User: The target is a DNA alkylation repair enzyme from Bacteroidota: MAEPFKNMFNEQFFDLFTKDLKLVIDDFDACEFVSQVMDDEWEGRELKQRCMHITTVLRKFLPADYKEAIAKILELLDHIKKTRPDFSVIDDTKFGLTLEYGGILDNYVEQYGLDDYETSVKAIEKITQFTSCEFVAHSFIIKYPDQMMKQMLVWSKHEHWGVRRLASEGCRPRLPWAMALPNLKENPAPIIPILENLKNDPARFVRLSVANNLNDIAKDNPETVIDLVKKWKGESKEGGLDY

The starting nanobody, numbered sequentially along its chain, is: QVQLVESGGGLVQAGGSLRLSCAASGNIFYLPIVGWYRQTPGSQRELVATIGGLRYLEAGNTNYVDSVKGRFTISGDNAKNTVYLQMSSLKPEDTAVYYCNLKMKPSFWSEEYDYWGQGTQVTVSS

Structure prediction before any mutation:
């Protein structure tokens, strides 16, 4: 049996994480942070429970005001970008995205940011360049269906491939391991212009998300997909996916 | 889906060195942890070393079982989709079939996938 993913939250992880947090949190008590995270129940927590617990503890060490806390998180991401290899040049055909901070930052937005659309959407745009954010994007589509789908359309033209991938992956009506999006299952129309923008995207991971999104749509709206694929067949560009 | 091919095993004298390779092909998207495991007849497969998790493979977080610390080094080459196990100061008790394992998730919150190679024999003679 392979080592469980939950063991990624180990001594090396916390050494790096607290070192980075010290750069953005004044008077950060790293020992107290680790002591609260690695409590008596730590060993019994599974991967997602560990992530949730770390997020809960992190909130205590960040500013109580959500906007200020997000500003600190964005400063942290800027630091990582300056001091580590440029993640935008990672070959998307090889071993995938680095997962900085183990889902903690996107979870922070989902847990504490649902009521602050503007602040949270700016955070998601940045965070998804470091780790995939389709699950928190789902939560925002559910709460803000019209606003968020307009935002996904904007993101489908973003310069960073991870943001473009989120534009498609985050609005999949039947995203595996997530809640379904019932409005988009019944009416996929808001998805179509997003997929139009991405059908010939240069990034393989983006094109795979487009194909998977089409498969999701086809389960509830097969004729929509048939018509769209016929249209795209006549518009094929060199290097695009065959649909 | 994903296929893993181990190579580099063989017969070596005690004190010698070998370099194992694990080449991955297929759709490797997110959160890879690559590990080397070994198994002797009649025993359970045991962990030797892992690389990856929260960081990109070449700068990935490494872990070793105590019996190989200081003798084995795990490393990755993203350009070749390959993970290596450099084994030095080999002992007869290192004799085993060595397996490559890849664990990955499409995203942090998704379910995980688990792939194994076929194994490569390492035999250390005294």
């Amino acid at each position: 049996m392979a080592e469980p993913f939950k063991n990624m939250f180990n001594e090396q992880f916390f050494d790096l994480f607290t070192k980075d947090l010290k750069l953005v949190i004044d008077d950060f008590d790293a020992c107290e942070f680790v002591s609260q995270v690695m409590d008596d129940e730590w060993e019994g927590r599974e991967l997602k429970q560990r992530c949730m617990h770390i997020t809960t503890v992190l909130r205590k060490f960040l500013p109580a005001d959500y906007k200020e806390a997000i500003a600190k998180i964005l400063e942290l991401l800027d630091h990582i970008k300056k001091t580590r290899p440029d993640f935008s040049v990672i070959d998307d055909t090889k071993f995938g995205l680095t997962l900085e901070y183990g889902g903690i930052l996107d979870n922070y937005v989902e847990q504490y940011g649902l009521d602050d659309y503007e602040t949270s959407v700016k955070a998601i745009e940045k965070i998804t360049q470091f780790t995939s954010c389709e699950f928190v994007a789902h939560s925002f589509i559910i709460k803000y269906p019209d606003q968020m789908m307009k935002q996904m359309l904007v993101w489908s033209k973003h310069e960073h491939w991870g943001v473009r991938r989120l534009a498609s992956e985050g609005c999949r009506p039947r995203l595996p391991w997530a809640m379904a999006l019932p409005n988009l299952k019944e009416n996929p129309a808001p998805i179509i212009p997003i997929l139009e923008n991405l059908k010939n995207d240069p990034a393989r991971f983006v094109r795979l998300s487009v194909a998977n999104n089409l498969n999701d749509i086809a389960k509830d709206n097969p004729e929509t997909v048939i018509d769209l694929v016929k249209k795209w067949k006549g518009e094929s560009k060199e290097g695009g996916l065959d649909y | 889906q994903v296929q893993l091919v181990e190579s580099g095993g063989g017969l070596v004298q005690a004190g010698g060195s070998l370099r194992l390779s694990c080449a991955a092909s297929g759709n490797i998207f997110y959160l890879p942890i690559v590990g080397w495991y070994r198994q002797t007849p009649g025993s359970q497969r045991e962990l030797v070393a892992t690389i990856g998790g929260l960081r990109y493979l070449e700068a990935g977080n490494t872990n070793y079982v105590d019996s190989v610390k200081g003798r084995f080094t795990i490393s990755g080459d993203n350009a070749k989709n390959t993970v290596y196990l450099q084994m030095s100061s080999l002992k007869p008790e290192d004799t085993a079939v060595y397996y490559c394992n890849l664990k990955m998730k499409p995203s942090f919150w998704s379910e995980e996938y688990d792939y194994w190679g076929q194994g490569t024999q390492v035999t250390v003679s005294s």

All structures and outcomes here are computed predictions, not measurements.

If R55E and W109Y were made in the binder, would binding suffer?

Model: Yes, predicted binding suffers badly. In CDR3, W109 lies against target K48, C51 and F135 and hydrogen-bonds to D106, a fit the smaller tyrosine may not reproduce. In CDR2, R55 sits near target R84, so glutamate could ease a charge repulsion. The variant has no reliable pose, however, and the two effects cannot be separated.

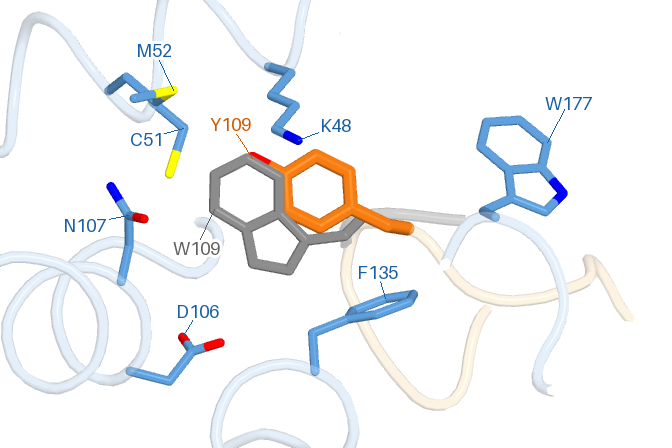
W109Y is shown near target K48, C51, D106 and F135, with the old side chain gray, the new one orange and target residues blue. Only one of the repeated predictions is pictured each time, with dashes for its possible hydrogen bonds; a bond that most other predictions lack is treated as absent in the text.

User: I'm tempted to drop I28L with S110V. Would I miss a better binder?

Model: No, drop it; predicted binding declines sharply. I28 in CDR1 rests on target F95, while S110 in CDR3 only grazes target W177. The variant finds no convincing placement, which these modest contacts do not explain.

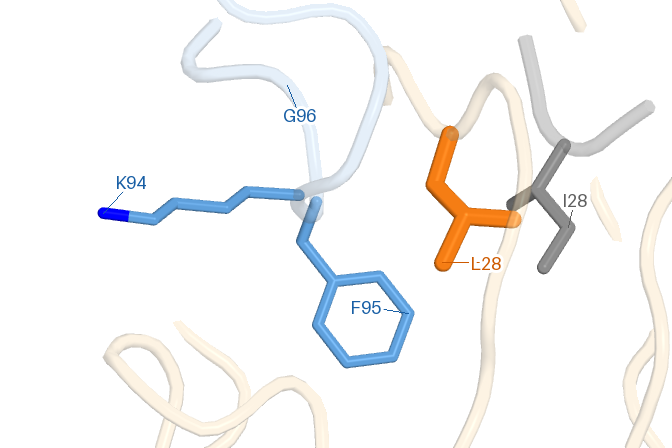
I28L is shown beside target K94, F95 and G96.

User: Say whether F108S raises binding.

Model: It doesn't; it greatly lowers predicted binding. F108 in CDR3 fills a pocket lined by target F9, L47, C51, L99, G102 and G103. Small, polar serine would leave that largely nonpolar space empty, and the lack of a dependable pose suggests the ring is an anchor.

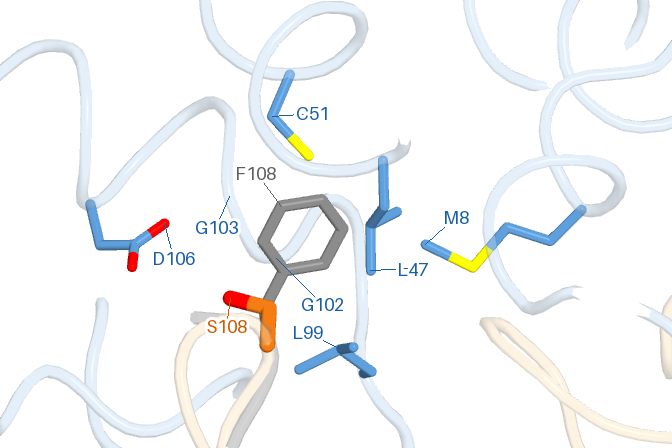
F108S is shown among target L47, C51, L99 and G103.

User: Would F108W help or hurt the interaction?

Model: Hurt, in the prediction, though less than serine. Tryptophan keeps target F9, L47, C51 and G103 and reaches M8, but gives up L99 and G102. Binder L31 also loses target L99. The larger ring seems to fit only by disturbing its surroundings.

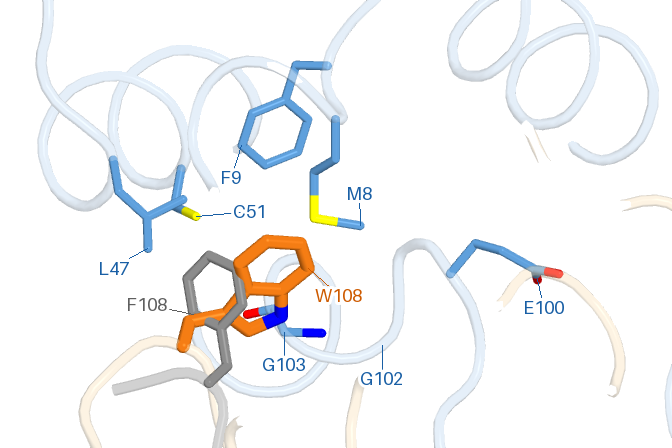
F108W is shown among target M8, F9, L47 and C51.

User: How would you describe the impact of L54I with E112Q?

Model: Strongly negative, as modelled. L54 in CDR2 touches target M8 and F13, and E112 in CDR3 lies against target F5. Moving the leucine's branch point or removing the glutamate's charge could each matter, but no trustworthy pose emerges to suggest which.

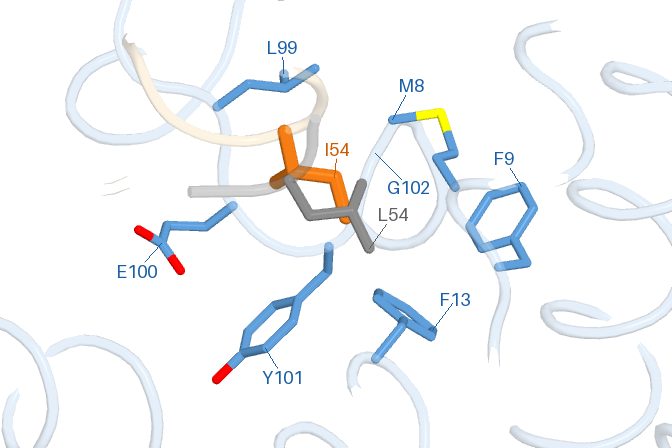
L54I is shown near target M8, F9 and F13.

User: Is the I28V variant going to bind worse?

Model: No, it is expected to bind about equally. Valine is one carbon smaller and still reaches target F95, so that carbon seems dispensable. The starting design remains the running best.

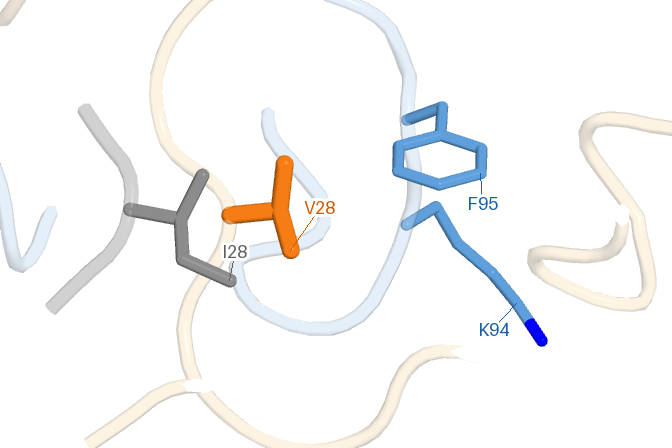
I28V is shown beside target K94 and F95.

User: If D114E were made, would binding suffer?

Model: Yes, predicted binding falls steeply. D114 in CDR3 only brushes target A2, and glutamate keeps its charge while adding a carbon. Even so, the variant cannot be placed reliably, and the contacts do not say why.

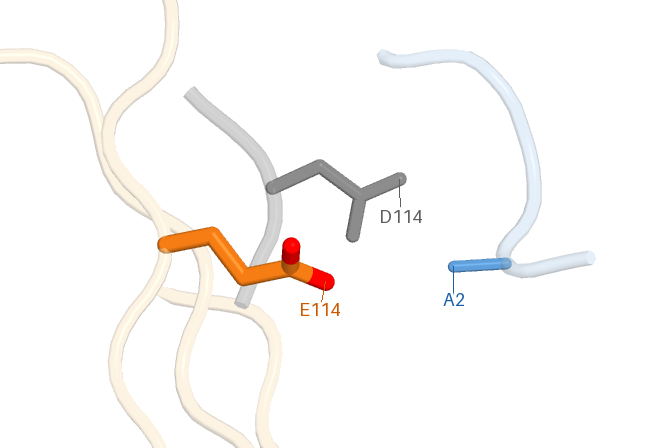
D114E is shown near target A2.

User: I'm tempted to drop Y30R with P106E. Would I miss a better binder?

Model: Yes, keep it; it is predicted to bind better and becomes the running best. In CDR1, Y30 contacts target L97 and hydrogen-bonds to R165. R30 loses that bond but lies along target L97, L99 and W161, putting its positive charge near R165.

In CDR3, P106 has no lasting contact, whereas E106 just reaches target R165 and N212 and may offset the added charge. Binder V34 also gains target F95, and binder L54 trades target M8 for L16 and Y101. Neither mutation can be credited alone.

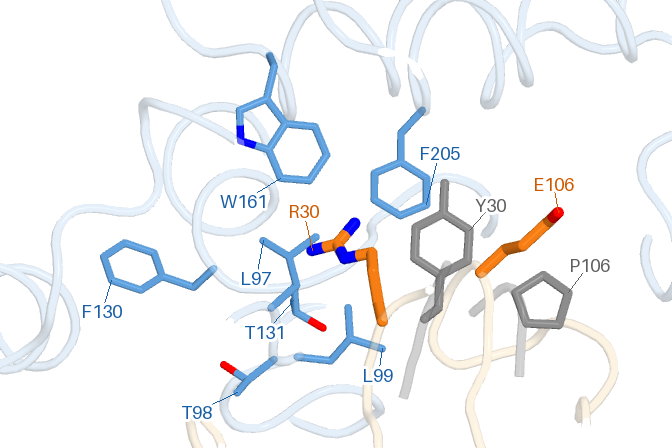
Y30R and P106E are shown with target L97, L99, W161 and F205.

User: Say whether I28T with R55K raises binding.

Model: It doesn't; computed binding is much lower. In the running best, I28 lies against target T93, K94 and F95 and makes a backbone hydrogen bond with D92, while binder R55 forms salt bridges with target D20 and E100. Threonine is more polar than isoleucine, and lysine bridges acids less readily than arginine. Either might explain why the variant has no settled pose.

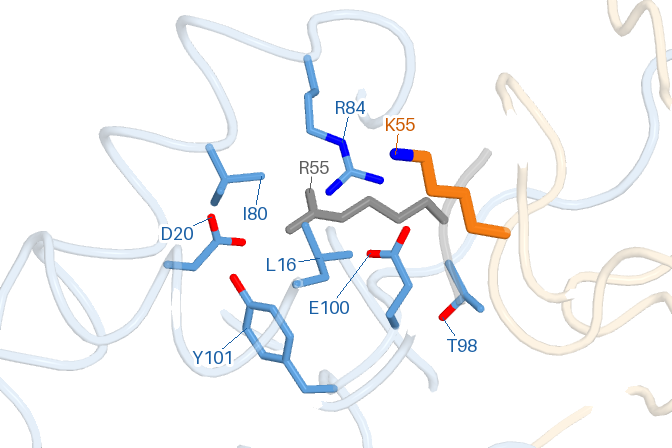
R55K is shown near target D20, R84 and E100.

User: Would G26N with F29L help or hurt?

Model: Hurt, and the predicted loss is large. In CDR1, G26 skims target D92 and T93, and F29 rests on target F205 and L208. Neither replacement holds a contact, and binder I28 loses its backbone bond to target D92. The loop may need glycine's flexibility, the ring's reach, or both.

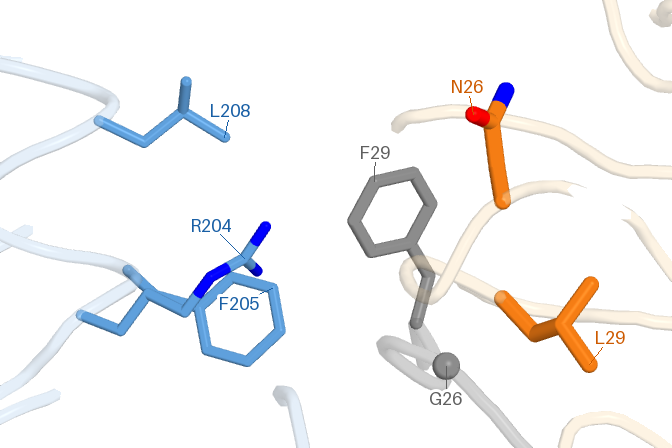
F29L and G26N are shown with target R204, F205 and L208.

User: How would you describe the impact of L54Y with D114T?

Model: Negligible, by the prediction, so neither is kept. L54 touches target F13, L16 and Y101. Tyrosine loses target L16 but adds M8, F9, E100 and G102, hydrogen-bonding to the G102 backbone. T114 loses the aspartate's faint contact with target A2. The wider contact brings no net gain, though the mutations could be cancelling out.

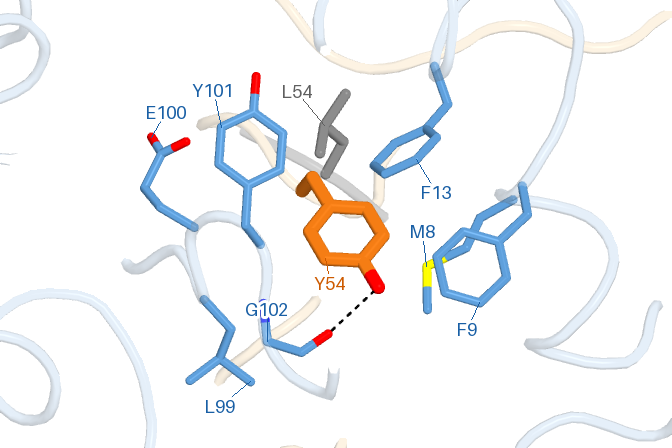
L54Y is shown among target M8, F13, Y101 and G102.

User: Is the variant with I28Y and L102K going to bind worse?

Model: Yes, far worse, as modelled. Both I28 and the CDR3 residue L102 lean on target F95. Y28 moves to target R204, K102 holds no contact, and binder A24 also loses F95. A charge beside that nonpolar ring is plausibly costly, but the tyrosine may contribute too.

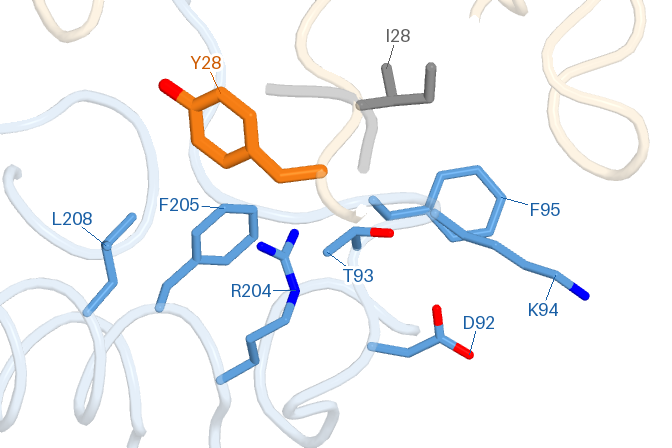
I28Y is shown with target D92, F95 and R204.

User: If Y56Q and N101M were made, would binding suffer?

Model: Yes, it is predicted to suffer greatly. Y56 in CDR2 lies against target R84, P85 and F87, while N101 in CDR3 hardly reaches target A2. Glutamine lacks the broad aromatic face that suits such a patch, but with paired mutations and no credible pose, that explanation is tentative.

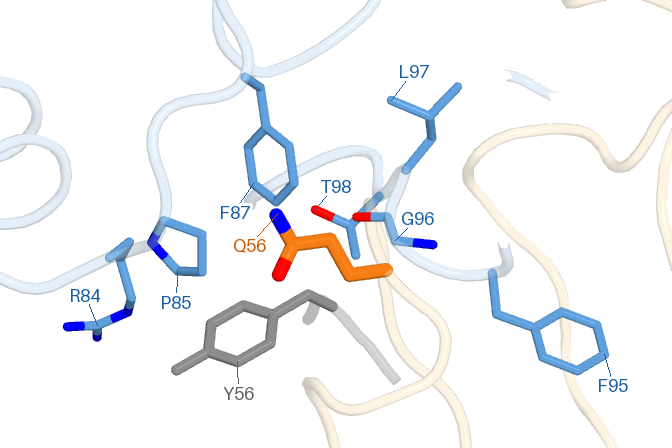
Y56Q, laid onto the earlier design's pose, is shown near target R84, P85 and F87.

User: I'm tempted to drop K103A. Would I miss a better binder?

Model: Yes, keep it; predicted binding improves, making it the running best. K103 in CDR3 touches target A2 and F5 and hydrogen-bonds to the E3 backbone. Alanine keeps only F5, and binder Y37 and L47 also let go of target A2 and E3.

In exchange, binder I33 meets target P4, and framework residues T62 and N63 gain hydrogen bonds to target N10 and N7, respectively. Removing the long, charged side chain appears to let the binder settle further along this stretch.

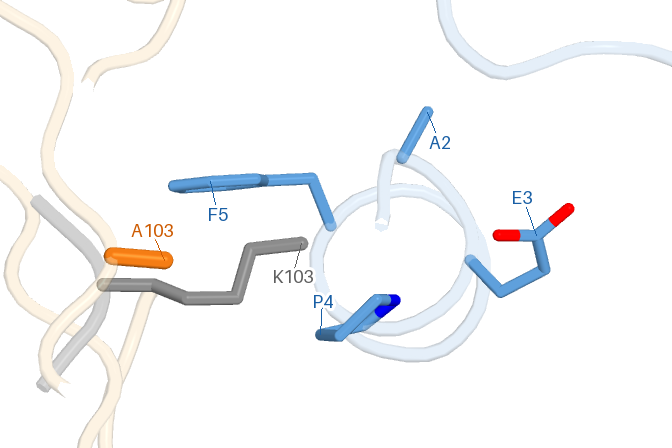
K103A is shown beside target A2, E3, P4 and F5.

User: Say whether I28F with P32I raises binding.

Model: It does in the prediction, and both join the running best. F28 keeps the backbone bond to target D92 and the contacts with T93, K94 and F95. Also in CDR1, P32 has no stable contact, whereas I32 reaches target F95 as binder V34 slips away from it. Binder N27 gains a hydrogen bond to target D92. A snugger nonpolar fit around F95 may be the reason, though neither mutation is isolated.

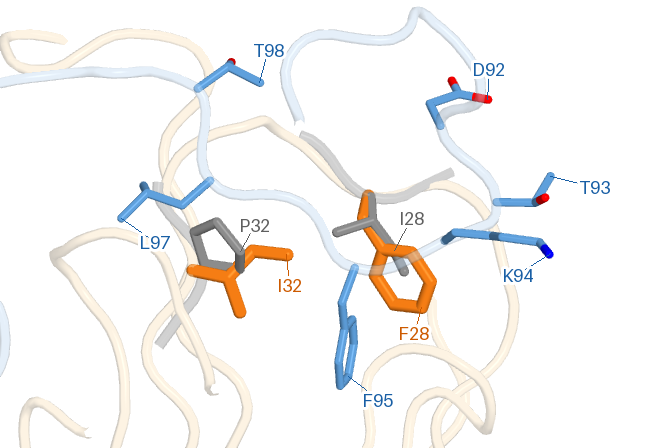
I28F and P32I are shown with target D92, T93, K94 and F95.

User: Would V34I with S110G help or hurt?

Model: Neither, really; predicted binding is level, and the running best stands. The larger isoleucine turns a marginal CDR1 contact with target F95 into a firm one, while G110, like serine, only grazes target W177. F95 may already be sufficiently covered.

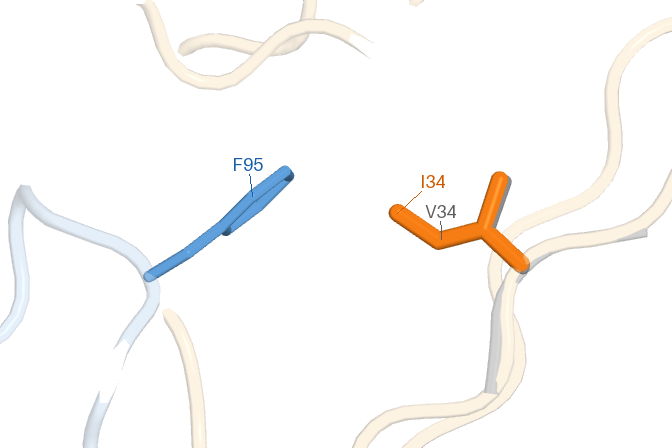
V34I is shown beside target F95.

User: How would you describe the impact of G26S with F108L?

Model: Very negative, as computed. F108 contacts target M8, F9, L47, C51, G102 and G103, and its backbone bonds to S132. Leucine retains only L47, suggesting that hydrophobicity without the ring is insufficient. S26 brushes target K94 instead of D92 and T93, and binder N27 loses its bond to D92, so CDR1 may share the blame.

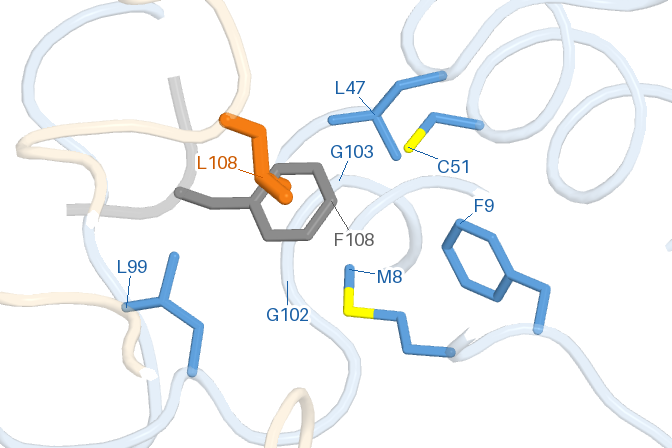
F108L is shown among target M8, F9, L47 and C51.

User: Which design is best overall, and what does this target want?

Model: The best carries I28F, Y30R, P32I, K103A and P106E, and is predicted to bind far better than the start, with a confidently modelled interface: QVQLVESGGGLVQAGGSLRLSCAASGNFFRLIIVGWYRQTPGSQRELVATIGGLRYLEAGNTNYVDSVKGRFTISGDNAKNTVYLQMSSLKPEDTAVYYCNLAMKESFWSEEYDYWGQGTQVTVSS

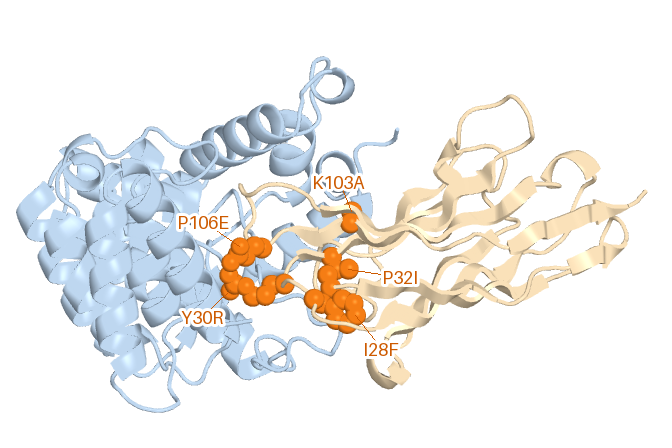
The final complex is shown with the target pale blue, the binder pale orange and the side chains that differ from the start as orange spheres.

The predictions favor phenylalanine at binder position 108, in the pocket formed around target F9, L47 and C51, with binder W109 alongside bonding to target D106. They also favor a nonpolar enclosure for target F95, supplied by binder A24, F28, I32, L57 and L102, while binder F29 covers target F205 and L208.

Around these anchors, binder R30 and E106 are favored as a pair, with E106 ending in a salt bridge to target R165, and binder R55 pairs with target E100. Alanine is preferred to lysine at binder position 103, beside target F5, and comes with framework hydrogen bonds to target N7 and N10.

The clearest things to avoid in the binder are serine or tryptophan at 108 and, for unexplained reasons, D114E. Paired mutations also caution against replacing its G26 or R55, changing the rings at 29, 56 or 109, or putting a charge at 102 beside target F95.